Nanobody variants against a Tat pathway signal protein

The target was a Tat pathway signal protein from Hyphomicrobiales.

Target sequence: MRSLLALSLFATAMVAEAAAQAAETGISLELNRMEPSSKGCRLTFVAHNGLGRSLTKASYEIALFDRQGLVSRLAVLDFQDLPADKTKVRQFDLSDVNCDDVSRVLVNSAAECNGDGLGPGDCMTSLSLRTRAEIEFGS

Starting nanobody, numbered sequentially along its chain: QLQLVESGGGLVQAGGSMRLSCAASRNIKMYTTGWHRQAPGKQRELVAKIYSGFTRYADSVKGRFTISRDNTKNTVYLQMNSLKVEDTAVYYCAAEYLSSDPVYWGQGTQVTVSS

Predicted structure:
Amino acid sequence: MRSLLALSLFATAMVAEAAAQAAETGISLELNRMEPSSKGCRLTFVAHNGLGRSLTKASYEIALFDRQGLVSRLAVLDFQDLPADKTKVRQFDLSDVNCDDVSRVLVNSAAECNGDGLGPGDCMTSLSLRTRAEIEFGS
Amino acid sequence: QLQLVESGGGLVQAGGSMRLSCAASRNIKMYTTGWHRQAPGKQRELVAKIYSGFTRYADSVKGRFTISRDNTKNTVYLQMNSLKVEDTAVYYCAAEYLSSDPVYWGQGTQVTVSS
């Protein structure tokens, strides 16, 4: 009975380590907040660069959908530089947008993904999206 | 660096028309581009902007002004019809990505509307 309790502790440590590595393989965008601003609707993003290479510029074209499900706006969001393994907060004021009229934000494409040997496809491949706002955020 | 050069300004009588042009030094396809104006003693205000066919206008110019863009010429236009004396201002071309960084500005062109 004393030798069976020691083998279960090693298995749990290895599972936790593997799960942590899977979370850092690409660009991660979190729509952290949508809030009214004097100019319209302010979007706050938290961006993490898990590509293993620095980006001197990362930009994404997004689409906003209204409550009827129609595309109401296209815009290119400039996340600026994203060094390797860095997390940055970026805010964007979308003029003439009422936050309450937005049902969904879609990452339509990567407009720029400037880094050594990188192109727009690399910023879309393994792109991880999540939201803390009360709307859908996806690609 | 993106450089913007406005042209087409000048003197026009009220009720007249004028077209402003803004030439960009490089491709502007991914930019939100537009026009702002500043009247004497007032703050600079948005007139119109355009990205990928989506336009916005200040309420004071809706139905009178039309913004357009030719991406093959890297040029933004403002067609101004039914001009009023209160449209007198320096008109500035602007180009931006949506970011926390500064907007790119032209040096401005004077529009004077006389009665």
């Amino acid at each position: 009975m004393r030798s069976l309790l020691a083998l279960s502790l090693f298995a749990t440590a290895m599972v936790a380590e593997a799960a942590a590595q899977a979370a850092e393989t690409g660009i991660s965008l979190e729509l952290n907040r949508m809030e009214p601003s004097s100019k319209g609707c302010r979007l706050t993003f938290v961006a993490h660069n898990g590509l293993g290479r620095s980006l001197t510029k990362a930009s994404y074209e997004i689409a906003l959908f209204d409550r009827q499900g129609l595309v109401s706006r296209l815009a290119v969001l400039d996340f600026q530089d994203l060094p390797a393994d860095k997390t940055k907060v970026r805010q964007f004021d979308l003029s003439d947008v009422n936050c309450d009229d937005v049902s969904r934000v879609l990452v339509n494409s990567a407009a720029e993904c400037n880094g050594d040997g990188l192109g727009p496809g690399d910023c879309m491949t393994s792109l991880s999206l999540r939201t803390r706002a009360e709307i859908e955020f996806g690609s | 660096q993106l450089q913007l050069v406005e042209s087409g300004g000048g003197l026009v009588q009220a009720g007249g028309s004028m077209r402003l042009s803004c030439a960009a030094s490089r491709n502007i396809k991914m930019y939100t581009t537009g026009w702002h104006r500043q009247a004497p003693g007032k703050q600079r205000e948005l007139v119109a902007k355009i990205y990928s066919g989506f336009t916005r206008y200040a309420d004071s110019v809706k139905g009178r002004f039309t913004i357009s863009r030719d991406n093959t010429k890297n040029t933004v236009y403002l067609q101004m019809n039914s001009l009023k004396v209160e449209d007198t201002a320096v008109y500035y071309c602007a180009a931006e990505y949506l970011s926390s960084d500064p907007v790119y500005w032209g040096q401005g062109t004077q529009v004077t509307v006389s009665s």

All structures and binding outcomes were computed, not measured.

The first candidate changed binder tyrosine 51 to alanine, arginine 56 to glutamate and leucine 98 to methionine. It was dropped, with far weaker predicted binding. In CDR2, Tyr51 had hydrogen-bonded to target Glu61 and Arg56 had formed a salt bridge with target Asp96, while Leu98 in CDR3 had rested against target Leu77 and Leu94. No reliable complex emerged, and the three effects could not be separated.

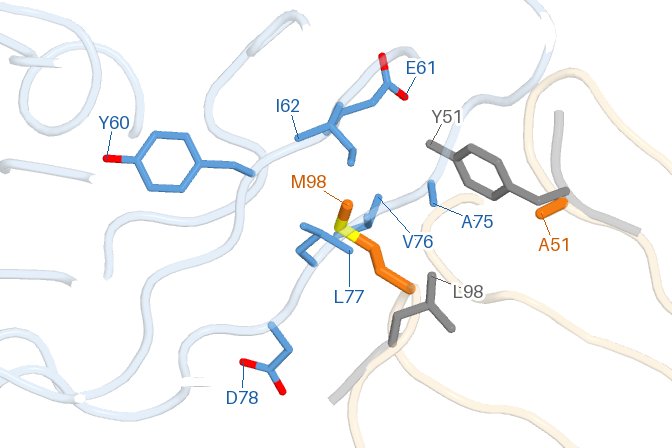
Leucine 98 to methionine and tyrosine 51 to alanine, overlaid on the earlier pose near target Glu61 and Leu77, with old side chains gray, new ones orange and target residues blue. The close-ups each come from a single predicted structure, whose polar contacts are dashed; the description keeps to bonds found in a majority of the models.

With tyrosine 51 to arginine alone, the binder was expected to bind far less tightly than the current lead, still the starting design. Its placement became uncertain. The ring had covered target Leu74, Ala75 and Val76, a nonpolar stretch of strand that probably suited a flexible, charged side chain poorly.

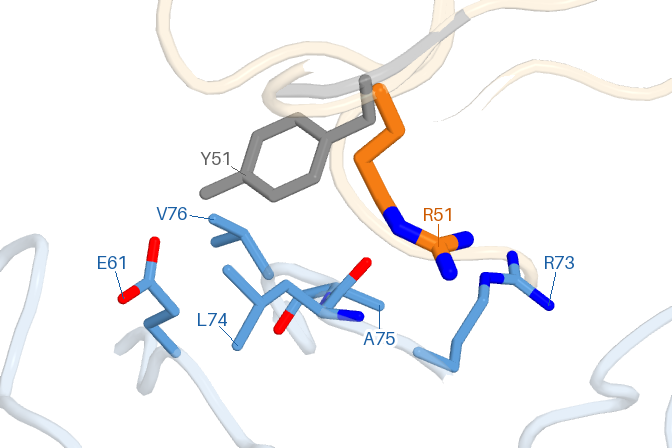
Tyrosine 51 to arginine, overlaid on the earlier pose near target Glu61 and Leu74.

For methionine 30 to phenylalanine, serine 99 to glycine and aspartate 101 to asparagine, predicted binding rose sharply, and this candidate became the current lead. Phe30 in CDR1 kept methionine's contacts with target Val76, Ala111 and Glu112. In CDR3, Gly99 gave up packing against target Asp78 and made a backbone hydrogen bond to target Gln80, which lost its bond to binder Ser100. Asn101 made no lasting contact, but a negative charge beside target Asp78 was gone. Aromatic packing, backbone freedom and reduced repulsion may each have contributed.

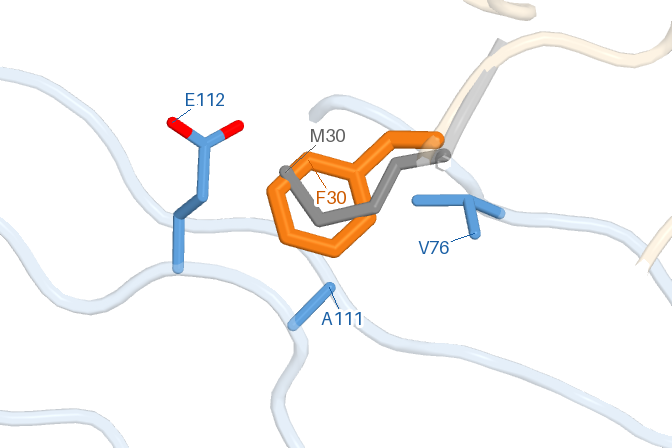
Methionine 30 to phenylalanine, with target Val76, Ala111 and Glu112.

With tyrosine 97 to threonine in CDR3, the modelled interface was worse than the current lead's. Tyrosine had lain against target Lys57, Ser59, Val76 and Asp78 and hydrogen-bonded to Ser59 and Glu112. Threonine kept only the Val76 contact, where its polar hydroxyl may have been a poor match. Binder Lys49 also lost a salt bridge to target Asp96.

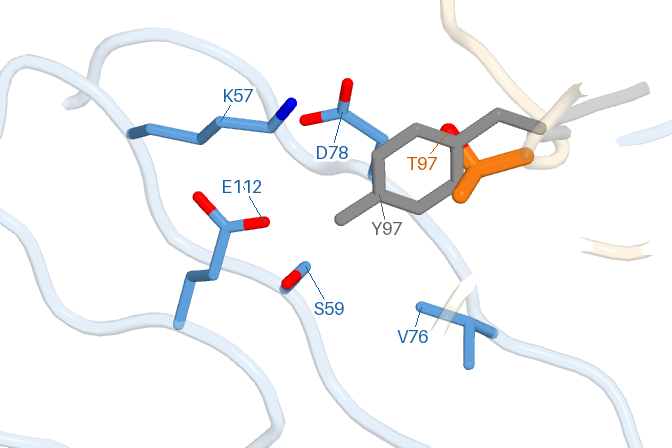
Tyrosine 97 to threonine, with target Ser59, Val76 and Glu112.

Changing tyrosine 51 to valine appeared, in the model, to impair binding. Valine reached only target Leu74, giving up Ala75, Val76 and the hydrogen bond to Glu61. Binder Ser52 picked up a bond to Glu61 and binder Phe54 gained contact with target Arg73, apparently without making up the difference.

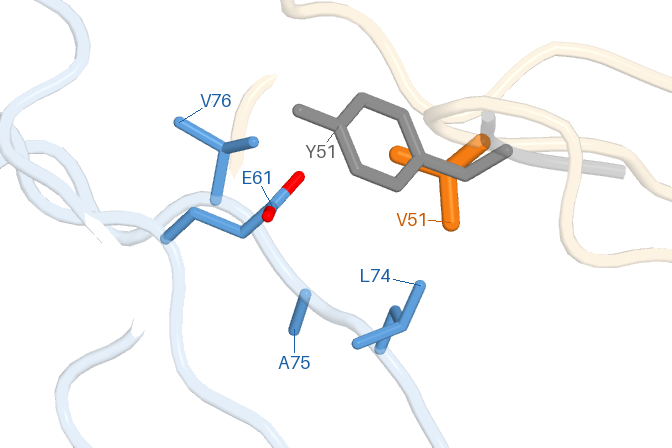
Tyrosine 51 to valine, with target Glu61 and Leu74 through Val76.

The candidate combining tyrosine 51 to asparagine, phenylalanine 54 to glutamate and serine 100 to alanine was discarded, with much poorer predicted binding and no dependable placement. Phe54 in CDR2 had covered target Val71, Ser72 and Leu74, and Ser100 had hydrogen-bonded to target Asp78. Replacing two rings with polar groups plausibly removed nonpolar packing, although no change was isolated.

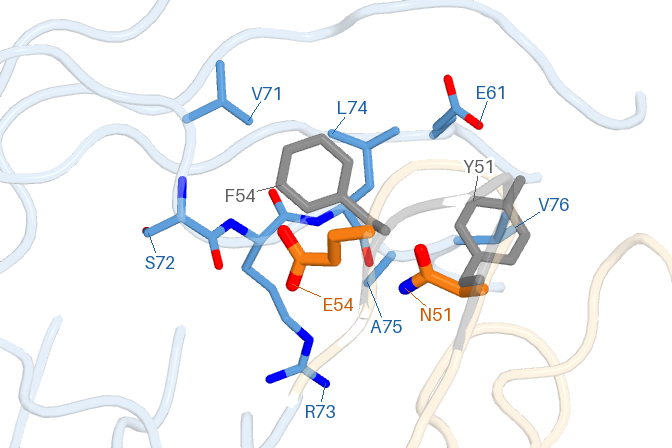
Tyrosine 51 to asparagine and phenylalanine 54 to glutamate, overlaid on the earlier pose near target Glu61 and Val71 through Val76.

The binder with phenylalanine 30 to lysine was expected to bind less tightly than the current lead. Lysine formed a salt bridge with target Glu112 but left Val76 and Ala111, and binder Tyr97 lost contact with target Lys57. Covering the nonpolar patch seemed to matter more than pairing with the neighboring charge.

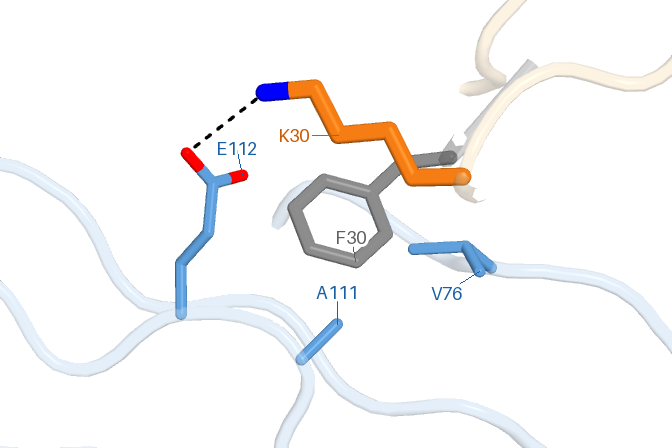
Phenylalanine 30 to lysine, with target Val76, Ala111 and Glu112.

For serine 52 to tyrosine in CDR2, computed binding fell steeply. Serine had only grazed target Glu61 and Leu74, and the variant could not be placed with confidence. With so little contact to lose, a lack of room for the ring was a possible cause.

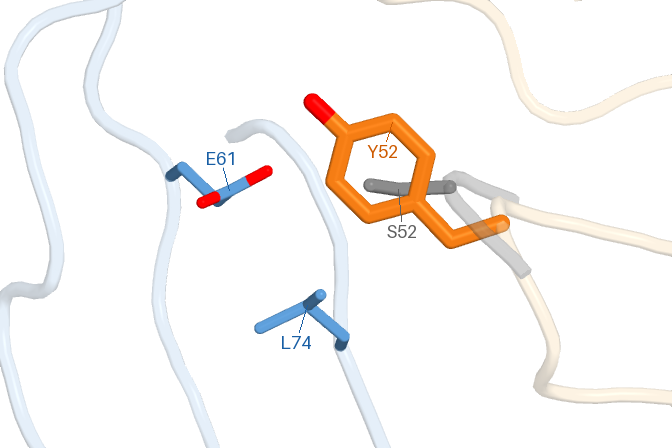
Serine 52 to tyrosine, with target Glu61 and Leu74.

With leucine 98 to lysine, the predicted interface was far worse than the current lead's, and its geometry was unresolved. Leucine had nestled against target Leu77 and Leu94 while its backbone hydrogen-bonded to that of target Asp78. Burying a charge among those leucines was probably costly and may have disturbed the backbone pairing.

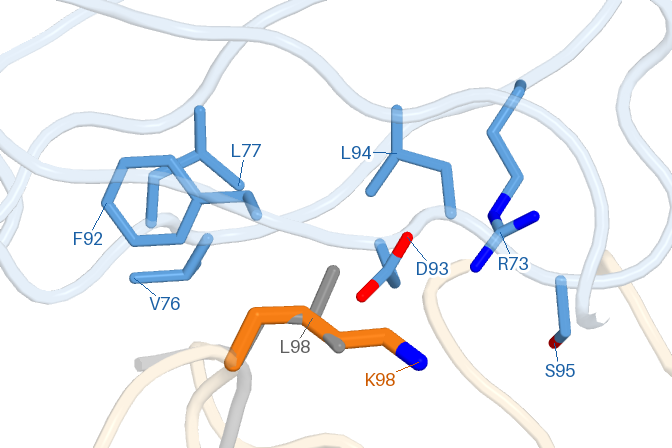
Leucine 98 to lysine, with target Leu77, Phe92 and Leu94.

Changing tyrosine 51 to phenylalanine severely impaired modelled binding and left no trustworthy complex. Only the hydroxyl was removed, which suggested that its bond to target Glu61 mattered. Valine had also lacked that group yet cost less, perhaps because its smaller size let binder Ser52 reach Glu61 instead.

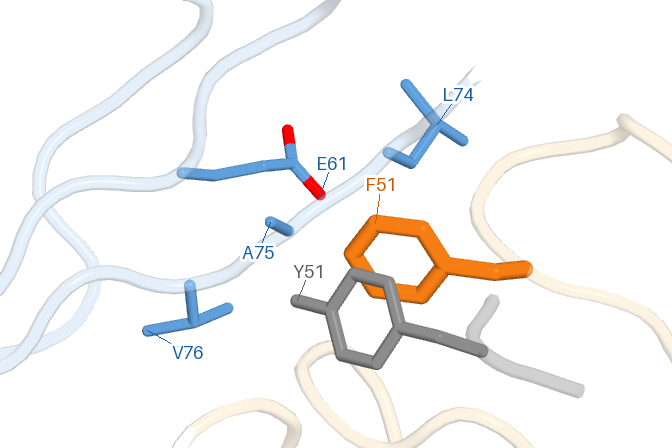
Tyrosine 51 to phenylalanine, with target Glu61 and Leu74 through Val76.

The candidate with phenylalanine 30 to methionine, phenylalanine 54 to proline and glycine 99 to alanine was set aside, as predicted binding was far weaker. It removed the rings that had met target Val76 and Leu74 and altered the residue bonded to target Gln80. Proline may also have distorted CDR2, but no reliable structure showed this, and the effects were inseparable.

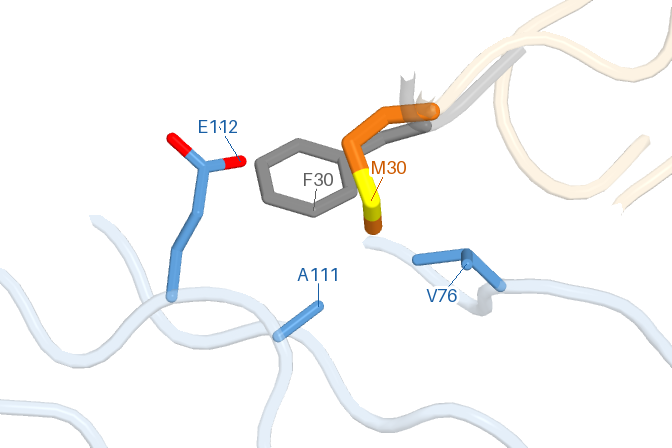
Phenylalanine 30 to methionine, overlaid on the earlier pose near target Val76, Ala111 and Glu112.

With phenylalanine 54 to threonine, glutamate 96 to leucine and glycine 99 to asparagine, the binder was expected to bind much less tightly than the current lead. Its position on the target was uncertain. Glu96 in CDR3 had only brushed target Arg73 and Ser95. Losing its charge, the Phe54 ring or the flexibility of Gly99 could each have played a part.

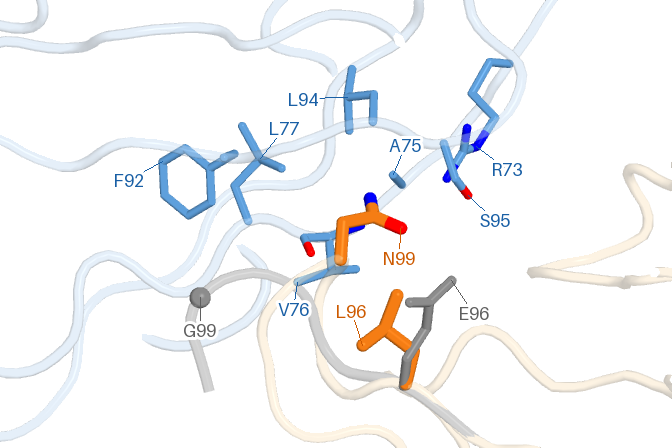
Glycine 99 to asparagine and glutamate 96 to leucine, overlaid on the earlier pose near target Arg73, Leu77 and Ser95.

For tyrosine 97 to valine, predicted binding rose, and the candidate became the current lead. Valine touched only target Val76, giving up tyrosine's hydrogen bonds and wider packing. Binder Ser100 gained packing against target Asp78, while binder Lys49 lost its salt bridge to target Asp96. The contacts alone did not explain the gain over tyrosine. Threonine, similar in shape and touching the same residue, had fared worse, suggesting that a small side chain here needed to be nonpolar.

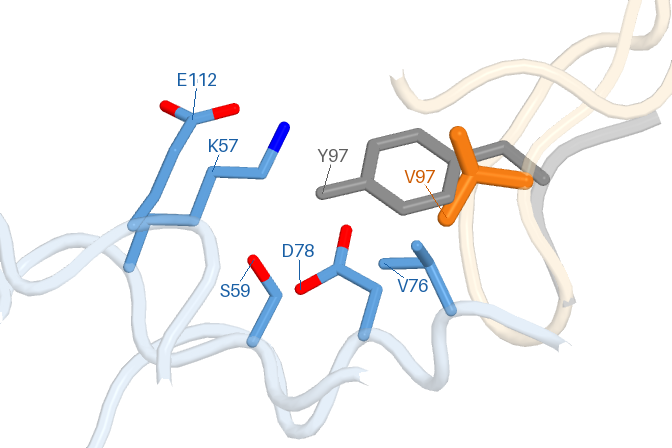
Tyrosine 97 to valine, with target Ser59, Val76 and Glu112.

With phenylalanine 30 to tyrosine, the modelled interface was about equal to the current lead's, and phenylalanine was retained. Both rings lay against target Val76 and Ala111, so the added hydroxyl seemed tolerated but unused.

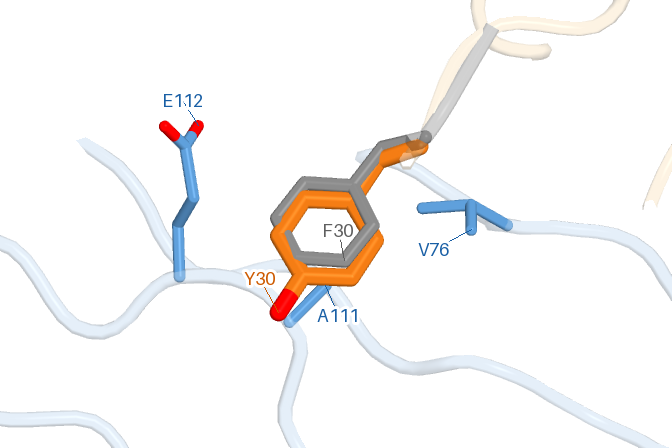
Phenylalanine 30 to tyrosine, with target Val76, Ala111 and Glu112.

Changing valine 97 to phenylalanine appeared to weaken computed binding greatly, leaving no credible placement. Valine had sat against target Val76. Phenylalanine probably brought tyrosine's bulk back toward target Ser59 and Glu112 without the hydroxyl that had bonded to them.

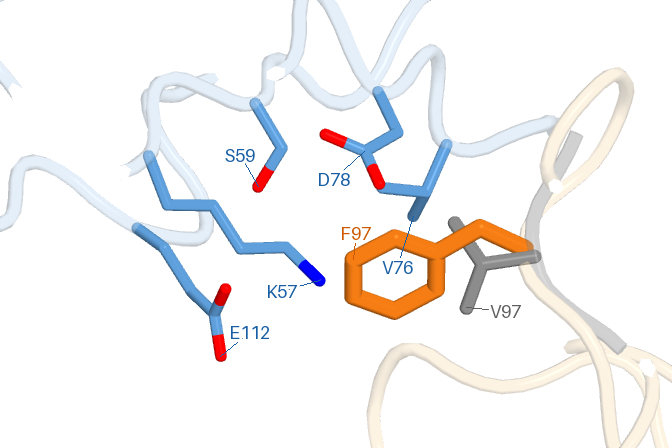
Valine 97 to phenylalanine, with target Ser59, Val76 and Glu112.

The best design overall carried methionine 30 to phenylalanine, tyrosine 97 to valine, serine 99 to glycine and aspartate 101 to asparagine. Its interface was confidently modelled, and its predicted binding was far better than the starting design's.

Final sequence: QLQLVESGGGLVQAGGSMRLSCAASRNIKFYTTGWHRQAPGKQRELVAKIYSGFTRYADSVKGRFTISRDNTKNTVYLQMNSLKVEDTAVYYCAAEVLGSNPVYWGQGTQVTVSS

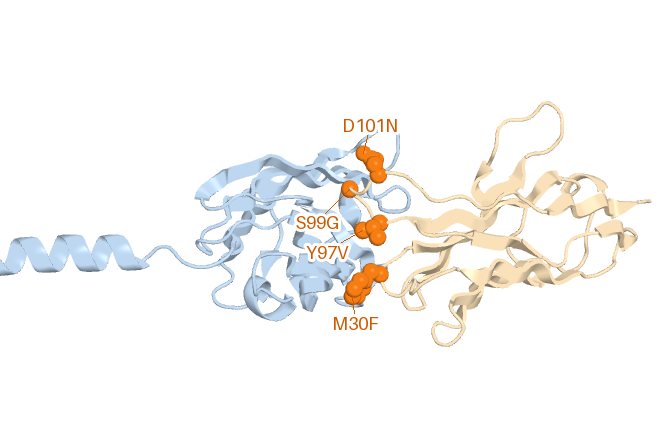
The whole final complex, with the target pale blue, the binder pale orange and side chains that differ from the start as orange spheres.

Overall, the predictions favored a binder that covered the nonpolar strand around target Leu74 through Leu77 and satisfied the polar groups beside it. On the binder, this meant phenylalanine or tyrosine at position 30, tyrosine at 51 to reach target Glu61, compact nonpolar valine at 97, and leucine at 98 with its backbone paired to target Val76 and Asp78. Binder Phe54, Arg56, Gly99, Ser100 and a neutral residue at 101 also belonged to the favored design, although they were varied only in combination. The predictions disfavored positive charge at binder positions 30, 51 and 98, a bulky ring at 52, valine at 51, threonine at 97, and phenylalanine at either 51 or 97.